# An antibody Fv against ribosomal protein uL22

A loop lysine, flanked by a proline and a tyrosine, sets a positive charge beside a largely hydrophobic helical surface of large ribosomal subunit protein uL22. This protein, from the Terrabacteria group, is the target, and the binder is an antibody Fv with a heavy chain (HC) and a light chain (LC). All structures and effects described here are computed, from predicted complexes assessed at the interface, and none is measured.

Target sequence, possibly one domain of the protein: MEAKAVTKYIGISATKMRYVVELVKDKKVEDAVNLLSLTPKYAAVYVKKAIQSAAANASNNLKIKEDDLFISKIYVTQGPTQKRFRPRARGRADRERKRSSHLFVWVSDGKTEEVKKIGSKSKS

Starting design: VH: EVQLQQSGPELVKPGASVKMSCKASGYTSKYYFMHWVKQKPGQGLEWIGFIISGAPVIKYNEKFKGKATLTSDKSSSTAYMELSSLTSKDSAVYYCARLRLPDSPENYWGQGTTLTVSS VL: DVLMTQTPLSLPVSLGDQASISCRSSQSLDDDDFELLIEWYLQKPGQSPKLLIYKVSNRASGVPDRFSGSGSGTDFTLKISRVEAEDLGVYYCFQEVFFLFTFGGGTKLEIK

In silico complex, binder last:
Amino acid sequence: MEAKAVTKYIGISATKMRYVVELVKDKKVEDAVNLLSLTPKYAAVYVKKAIQSAAANASNNLKIKEDDLFISKIYVTQGPTQKRFRPRARGRADRERKRSSHLFVWVSDGKTEEVKKIGSKSKS
Amino acid sequence: EVQLQQSGPELVKPGASVKMSCKASGYTSKYYFMHWVKQKPGQGLEWIGFIISGAPVIKYNEKFKGKATLTSDKSSSTAYMELSSLTSKDSAVYYCARLRLPDSPENYWGQGTTLTVSS
Amino acid sequence: DVLMTQTPLSLPVSLGDQASISCRSSQSLDDDDFELLIEWYLQKPGQSPKLLIYKVSNRASGVPDRFSGSGSGTDFTLKISRVEAEDLGVYYCFQEVFFLFTFGGGTKLEIK
């Protein structure tokens, strides 16, 4: 059974997000949340929140215990890029680019369900 | 206060392997970054890699891939580093360090383990 | 590969002088929304390194206000406004780029 969370328009480049995402691929949700809380990166805050949202969706909608969840799929796509101006005091550095990204997270209990129409797999 | 206690000095022959330890005590969480750092006598500091205990994520300086192997045992709050195929170039003091966390400027270093590789 | 070039290698001073130590990164440490992760350490003979400055300019606990850090992009500086005897030793800059960490080559601060 799987649950999903999507966070769009994160004000961090896809490249920077991917470095943090690589830390948590295939980890249990509990472990991922804890290691992200210790990770000194802005991107870690967004990745943690997205994982927690996916876990909450699994718990609320599918009745799966968080202890049983792991990150089954996670990836980042590039979002819109904006050009911005900085104060004139910097001379030739008056223009810069503001990158963004979209984050996609699935969590699963590891049970092989061929059909999604049941919604919840928990039997306990 | 967090303290990092490293294993004692090692004297080994070329070609051998050595495994040194770094035990954390005091107020320690289940999950932490543990870095390892090399310092040859009279020389600077060189980052080897880190391990995140509990759900091991390991990153190595490319120079040390194949030379160093990082492991941890979260039940004992101990991190380990194994160095293989030792040569005289591996003679150094090796530090473990718990470096700065997102919400804390705190930074903890072990006392160092001296490794001497001699024929 | 991220390289740190630290200068000078040796910095002889008189007590009370101002000292300035530079680090240059081979890659820019700035980004659109990112705080820089440059740290400065002092190592005295026979001791483990001690953290002085984190996030470019923040002093660690117990570090006197005569130490200041600054910089952006590729260029970073540690300044000591009035050198005291307890400040002598080897200074290292330390950076992180994408979970890869690098020390500068070190600067020995010594009495001339």

Numbering runs sequentially along each chain and follows no antibody scheme. Binder residues are marked HC or LC, and all others belong to the target. Each trial is compared with the working design, the best up to that point.

## The acidic LC loops and CDR-H2

Trial 1 puts histidine in place of LC Glu96, in CDR-L3, and predicted affinity falls sharply. The glutamate forms a salt bridge with target Lys41, whereas the histidine variant cannot be placed reliably on the target. Histidine offers no negative charge, which suggests that the ion pair helps anchor the complex. The glutamate stays.

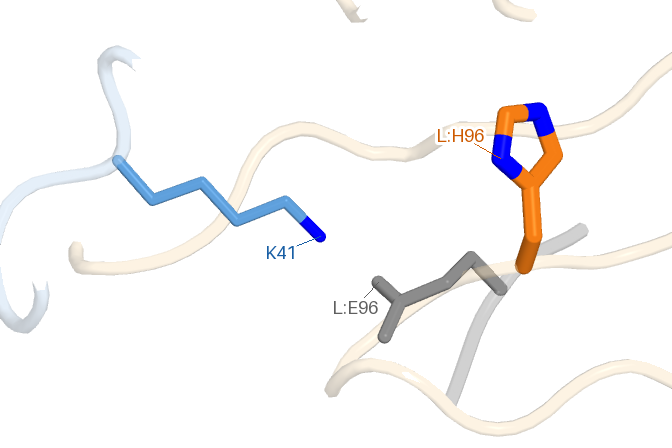
Histidine in place of LC Glu96 near target Lys41, with the old side chain gray, the new one orange and target residues blue. In every panel, a dashed line is a polar contact in that particular model; the text follows the consensus of the predictions, so the two can differ.

In trial 2, valine in place of LC Asp33, in CDR-L1, is predicted to be harmful. The aspartate grazes Ile12 and Tyr42, and the valine grazes only Tyr42. Such faint contacts explain little, although losing an acid near a lysine-rich surface may contribute. The replacement is dropped.

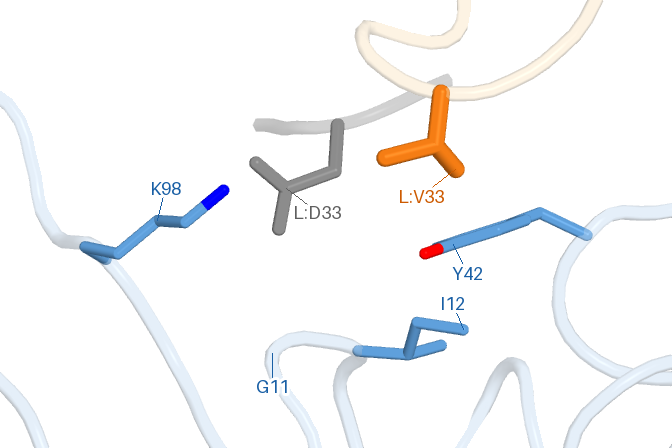
Valine in place of LC Asp33, with target Gly11, Ile12, Tyr42 and Lys98.

Trial 3 places glutamate in place of HC Gly54, in CDR-H2, and the predicted effect is positive. The glycine has no stable contact, and the glutamate lies close to target Asp31, a pairing of like charges that would ordinarily be unfavorable. However, the backbone of nearby HC Pro56 gains a hydrogen bond to Lys27, so the benefit may come indirectly from how the loop sits. HC Glu54 joins the working design.

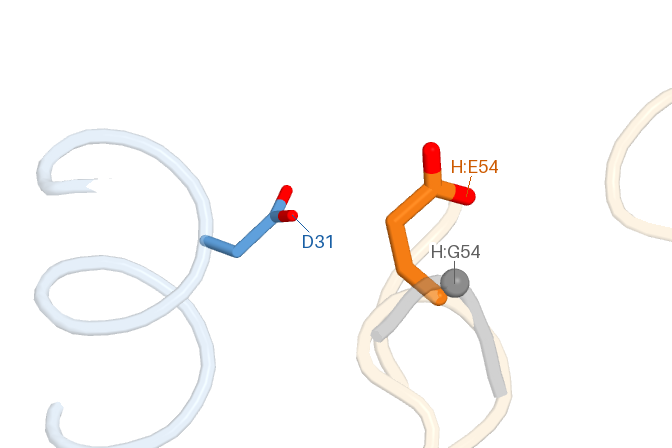
Glutamate in place of HC Gly54, with target Asp31.

With aspartate in place of LC Phe34, in CDR-L1, predicted affinity rises in trial 4. The phenylalanine makes no lasting contact with the target, and the aspartate just reaches Tyr42. Exchanging an unused hydrophobic ring for an acid plausibly suits the neighborhood of Lys41, though the contact alone is too slight to account for the gain. LC Asp34 is carried forward.

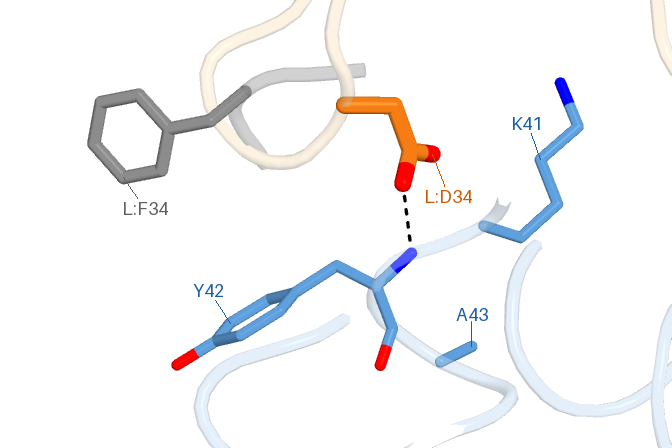
Aspartate in place of LC Phe34, with target Lys41, Tyr42 and Ala43.

Trial 5 returns to CDR-H2 with leucine in place of HC Glu54, which is predicted to be strongly deleterious. The like-charge pairing disappears, the leucine rests against target Asp31, and HC Val57 gains contact with Leu35. These added contacts do not explain the loss. One possibility is that a greasy side chain shields the target's carboxylate from water without offering it a polar partner. The glutamate is retained.

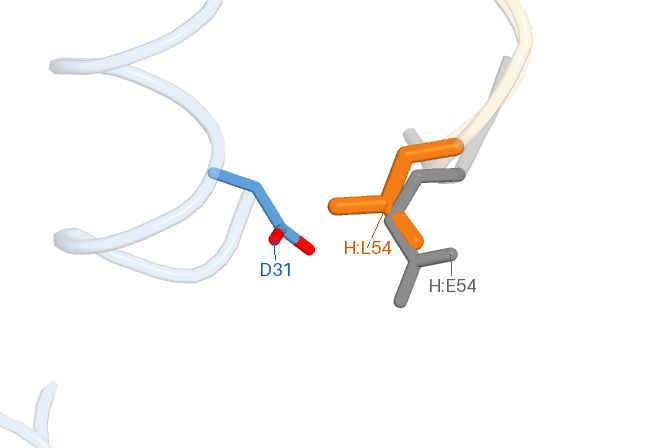
Leucine in place of HC Glu54, with target Asp31.

## The HC loops along the target helices

Trial 6 combines glutamine in place of HC Tyr31 and proline in place of HC Tyr32 (CDR-H1), asparagine in place of LC Asp32 (CDR-L1), and leucine in place of LC Phe98 (CDR-L3). Predicted affinity falls steeply. HC Tyr31 hydrogen-bonds to target Asp31 and lies against it and Asn34, while the glutamine holds no contact. The proline meets Leu38 more fully than HC Tyr32 does, LC Asn32 loses a faint contact with Lys98, and LC Leu98 still meets Tyr19.

The binder also shifts, and HC Phe33 and HC Pro102 both lose Leu38. No single replacement can be blamed, and none is kept.

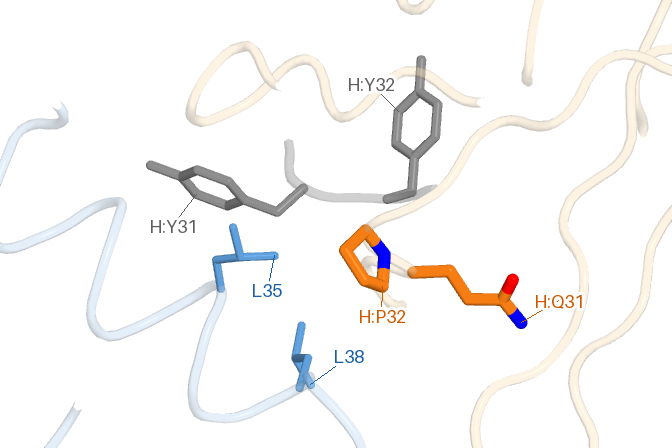
Glutamine in place of HC Tyr31 and proline in place of HC Tyr32, with target Leu35 and Leu38 and the old binder superposed on the new pose.

Isoleucine in place of HC Leu101, in CDR-H3, is predicted to be neutral in trial 7. The leucine lies against Leu38, and its isomer makes no consistent contact. This particular contact therefore appears to contribute little, perhaps because other HC residues also cover Leu38. The working design is unchanged.

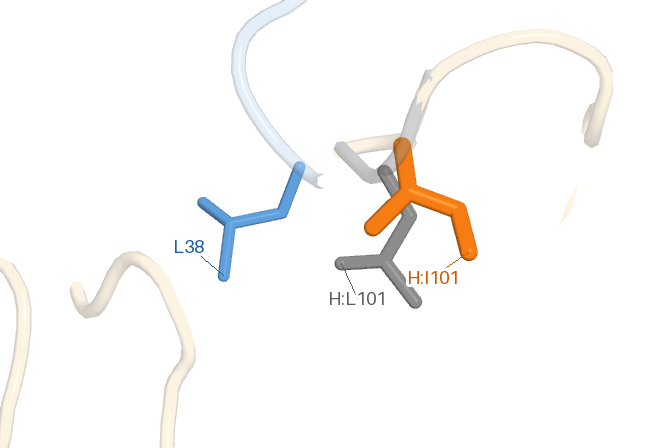
Isoleucine in place of HC Leu101, with target Leu38.

Trial 8 tests serine in place of HC Pro56, in CDR-H2, and the predicted effect is strongly negative. The proline's backbone hydrogen bond to Lys27 gives way to a glancing contact. The backbone of HC Ala55 takes over the bond, but HC Phe33 loses Leu38. Proline restricts backbone motion, so it may hold the loop in a shape that suits the rest of the HC interface. It remains in place.

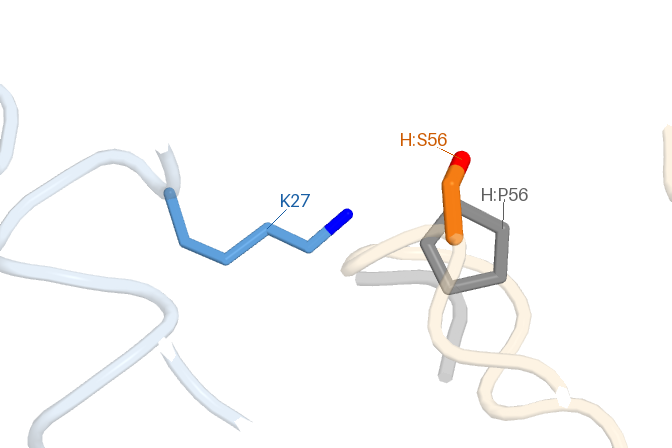
Serine in place of HC Pro56, with target Lys27.

## CDR-L3 and CDR-H1

In trial 9, aspartate in place of LC Glu96 is predicted to be very harmful. The salt bridge with Lys41 survives, the aspartate's backbone adds a hydrogen bond to that lysine, and LC Phe98 gains contact with Lys16. Across the interface, however, HC Phe33 loses Leu38. The shorter acid may satisfy Lys41 only at the expense of the fit elsewhere. Together with the histidine result, this suggests that both charge and reach matter, and the glutamate is kept.

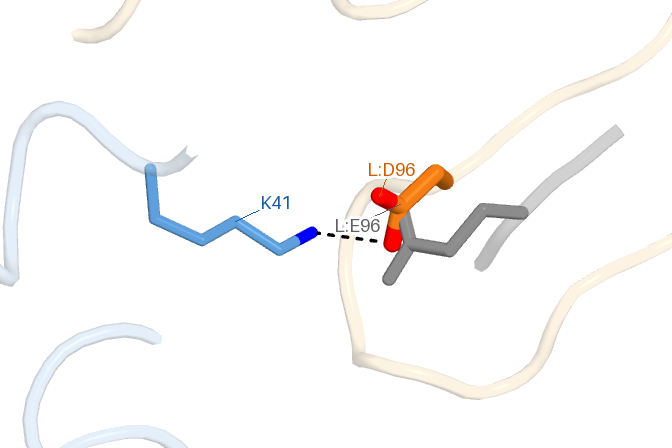
Aspartate in place of LC Glu96, with target Lys41.

Trial 10 introduces aspartate in place of LC Phe99, in CDR-L3, and predicted affinity drops steeply. The phenyl ring nestles among Tyr19, Val20, Leu23, Thr39 and Lys41, whereas the variant yields no trustworthy binding arrangement. A small, charged side chain probably cannot fill this mostly nonpolar pocket and would be costly to bury there. The replacement is discarded.

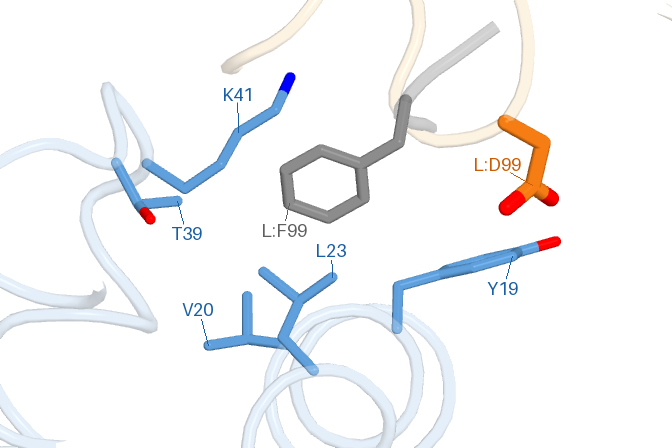
Aspartate in place of LC Phe99, superposed on the earlier pose, with target Tyr19, Val20, Leu23, Thr39 and Lys41.

For leucine in place of HC Tyr31, in trial 11, the predicted effect is large and negative. The leucine touches Asn34 and Leu38 but loses both the hydrogen bond and the packing with target Asp31. Tyrosine seems to suit this polar stretch of helix because it combines a broad ring with a hydroxyl that reaches the carboxylate. It stays in the working design.

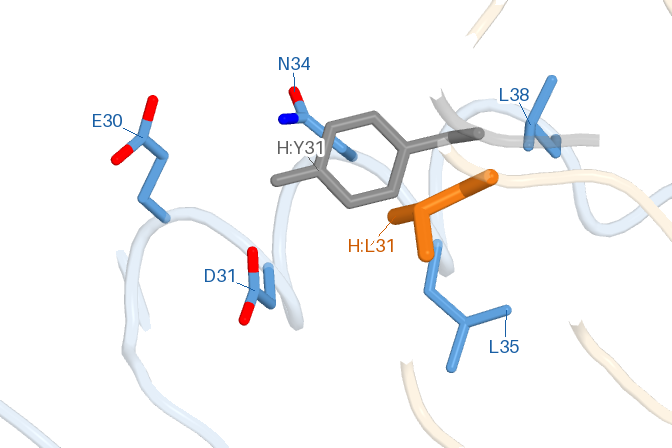
Leucine in place of HC Tyr31, with target Glu30, Asp31, Asn34, Leu35 and Leu38.

Trial 12 sets asparagine in place of HC Phe33, also in CDR-H1, and is predicted to be deleterious. Ring packing against Leu38 is exchanged for a hydrogen bond to that residue's backbone, and the binder moves. HC Phe50 now meets Pro40, and HC Ile52 meets Leu38 and Thr39, but HC Tyr31 loses target Asp31 and HC Pro56 loses its bond to Lys27. The ring may thus help position the neighboring loops. The asparagine is not adopted.

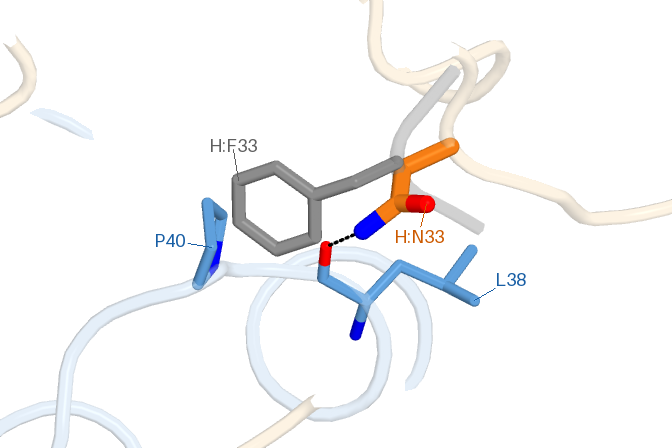
Asparagine in place of HC Phe33, with target Leu38 and Pro40 and the old binder superposed on the new pose.

## The combined HC and LC surface

Trial 13 brings together glycine in place of HC Tyr32, leucine in place of HC Ala55, isoleucine in place of HC Val57, and leucine in place of LC Phe99. Predicted affinity falls by a wide margin. In CDR-H2, HC Leu55 leans more fully on Lys27 and target Asp31, and HC Ile57 adds Lys27 to its contact with Leu23. HC Gly32 loses a light contact with Leu38, and HC Phe33 also leaves that residue. LC Leu99 retains only Leu23 from the phenylalanine's pocket. Underfilling the pocket is a plausible cause but is not isolated, and the set is rejected.

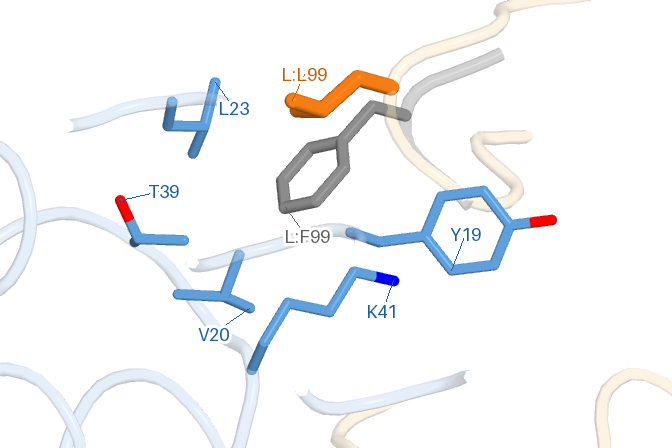
Leucine in place of LC Phe99, with target Tyr19, Val20, Leu23, Thr39 and Lys41.

Trial 14 brings together tyrosine in place of HC Phe33, asparagine in place of HC Leu101, lysine in place of HC Asp103, and aspartate in place of LC Phe98. The combination is predicted to be beneficial. HC Tyr33 keeps a ring against Leu38 and adds a hydrogen bond to Thr39. In CDR-H3, HC Asn101 preserves contact with Leu38, and HC Lys103 lies along Ser37 and Leu38, where the aspartate has no stable partner.

LC Asp98 still meets Tyr19 and adds a salt bridge with Lys16. Meanwhile, the unchanged LC Asp33 settles against Ile12 and Lys16 and hydrogen-bonds to the Ser13 backbone. Adding polar partners while preserving packing may explain the gain, although no replacement can be credited alone. All four enter the working design.

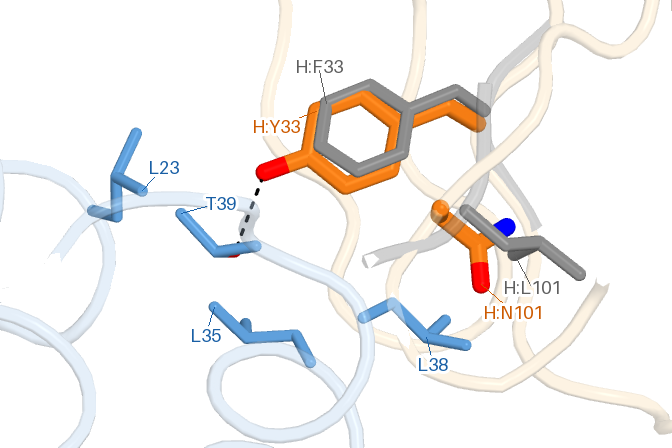
Tyrosine in place of HC Phe33 and asparagine in place of HC Leu101, with target Leu23, Leu35, Leu38 and Thr39.

Trial 15 uses tryptophan in place of HC Pro56, phenylalanine in place of LC Asp32, tryptophan in place of LC Leu37, and tyrosine in place of LC Phe99. The predicted effect is strongly negative. HC Trp56 spreads over Lys27, target Asp31 and Leu35 but lacks the proline's backbone hydrogen bond. In CDR-L1, LC Phe32 trades an approach to the like-charged target Glu96 for packing with Arg86 and Lys98, LC Trp37 keeps Pro40, and LC Asp33 loses a salt bridge with Lys98.

LC Tyr99 retains Tyr19, Leu23 and Lys41 but loses Val20 and Thr39, perhaps because its hydroxyl fits the pocket poorly. The individual contributions are unresolved, and none of these aromatic residues is carried forward.

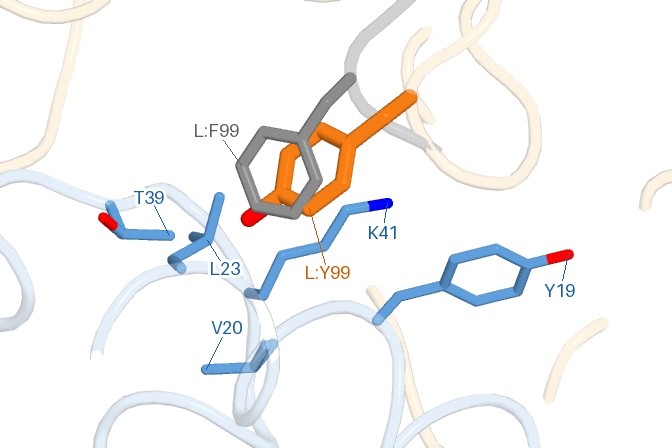
Tyrosine in place of LC Phe99, with target Tyr19, Val20, Leu23, Thr39 and Lys41.

In trial 16, leucine in place of HC Tyr31, serine in place of HC Pro56, glutamine in place of LC Asp33, and methionine in place of LC Asp34 are together predicted to be harmful. HC Leu31 meets Asn34 and Leu35 but loses target Asp31, and HC Ser56 loses Lys27. LC Gln33 keeps Ile12 and bonds to the Gly11 backbone, giving up Ser13, Lys16 and the Lys98 salt bridge. LC Met34 only brushes Tyr42, whose backbone the aspartate hydrogen-bonds to in the working design. Contact with Pro40 passes from LC Leu37 to LC Leu36.

Each HC replacement carries a larger predicted penalty when tried alone, but on an earlier design, so the LC pair cannot be assumed to compensate. The working design stands.

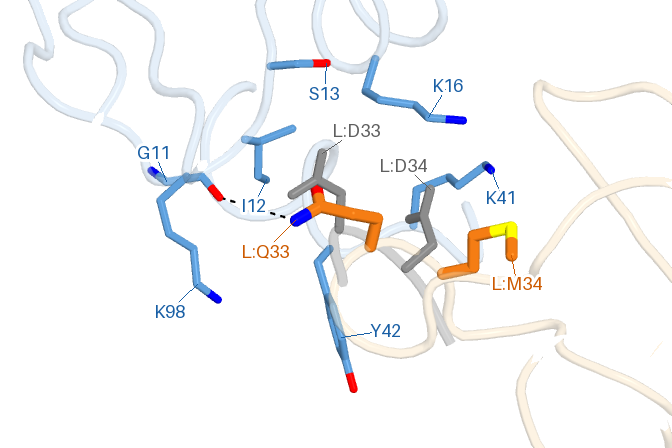
Glutamine in place of LC Asp33 and methionine in place of LC Asp34, with target Gly11, Ile12, Ser13, Lys16, Lys41, Tyr42 and Lys98.

## The assembled interface

The best design overall is that of trial 14. It differs from the start at HC Tyr33, HC Glu54, HC Asn101, HC Lys103, LC Asp34 and LC Asp98. Its predicted affinity is far higher than the starting design's, and its interface is modelled with confidence.

Final design: VH: EVQLQQSGPELVKPGASVKMSCKASGYTSKYYYMHWVKQKPGQGLEWIGFIISEAPVIKYNEKFKGKATLTSDKSSSTAYMELSSLTSKDSAVYYCARLRNPKSPENYWGQGTTLTVSS VL: DVLMTQTPLSLPVSLGDQASISCRSSQSLDDDDDELLIEWYLQKPGQSPKLLIYKVSNRASGVPDRFSGSGSGTDFTLKISRVEAEDLGVYYCFQEVDFLFTFGGGTKLEIK

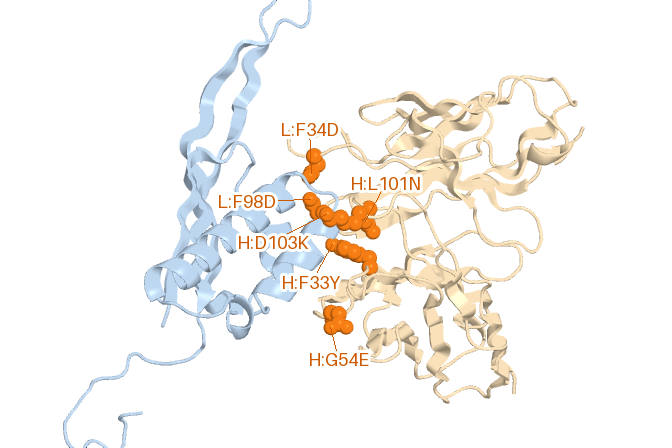
The final complex, with the target pale blue, the binder pale orange and side chains that differ from the start as orange spheres.

## What uL22 wants from a binder

The predictions favor a hydrophobic anchor bordered by acids. LC Phe99 fills the pocket formed by Tyr19, Val20, Leu23, Thr39 and Lys41, and LC Glu96 reaches Lys41 with its full-length acidic side chain. Aspartates at LC positions 33 and 34 suit Lys98 and the backbone of Ser13 and Tyr42. LC Asp31 and LC Asp98 pair with Lys16, although the latter is supported only as part of a combination.

Along the helices, the predictions favor HC Tyr31 facing target Asp31, an aromatic ring at HC position 33 against Leu38, and HC Pro56 presenting its backbone to Lys27. Glutamate is preferred to glycine or leucine at HC position 54, while HC position 101 appears more tolerant.

The predictions argue against charging the phenylalanine anchor, shortening or neutralizing the acid at Lys41, and placing leucine opposite target Asp31. They also caution against counting on a new local contact when it costs the CDR-H1 ring its hold on Leu38, since predicted affinity falls in every trial where that happens.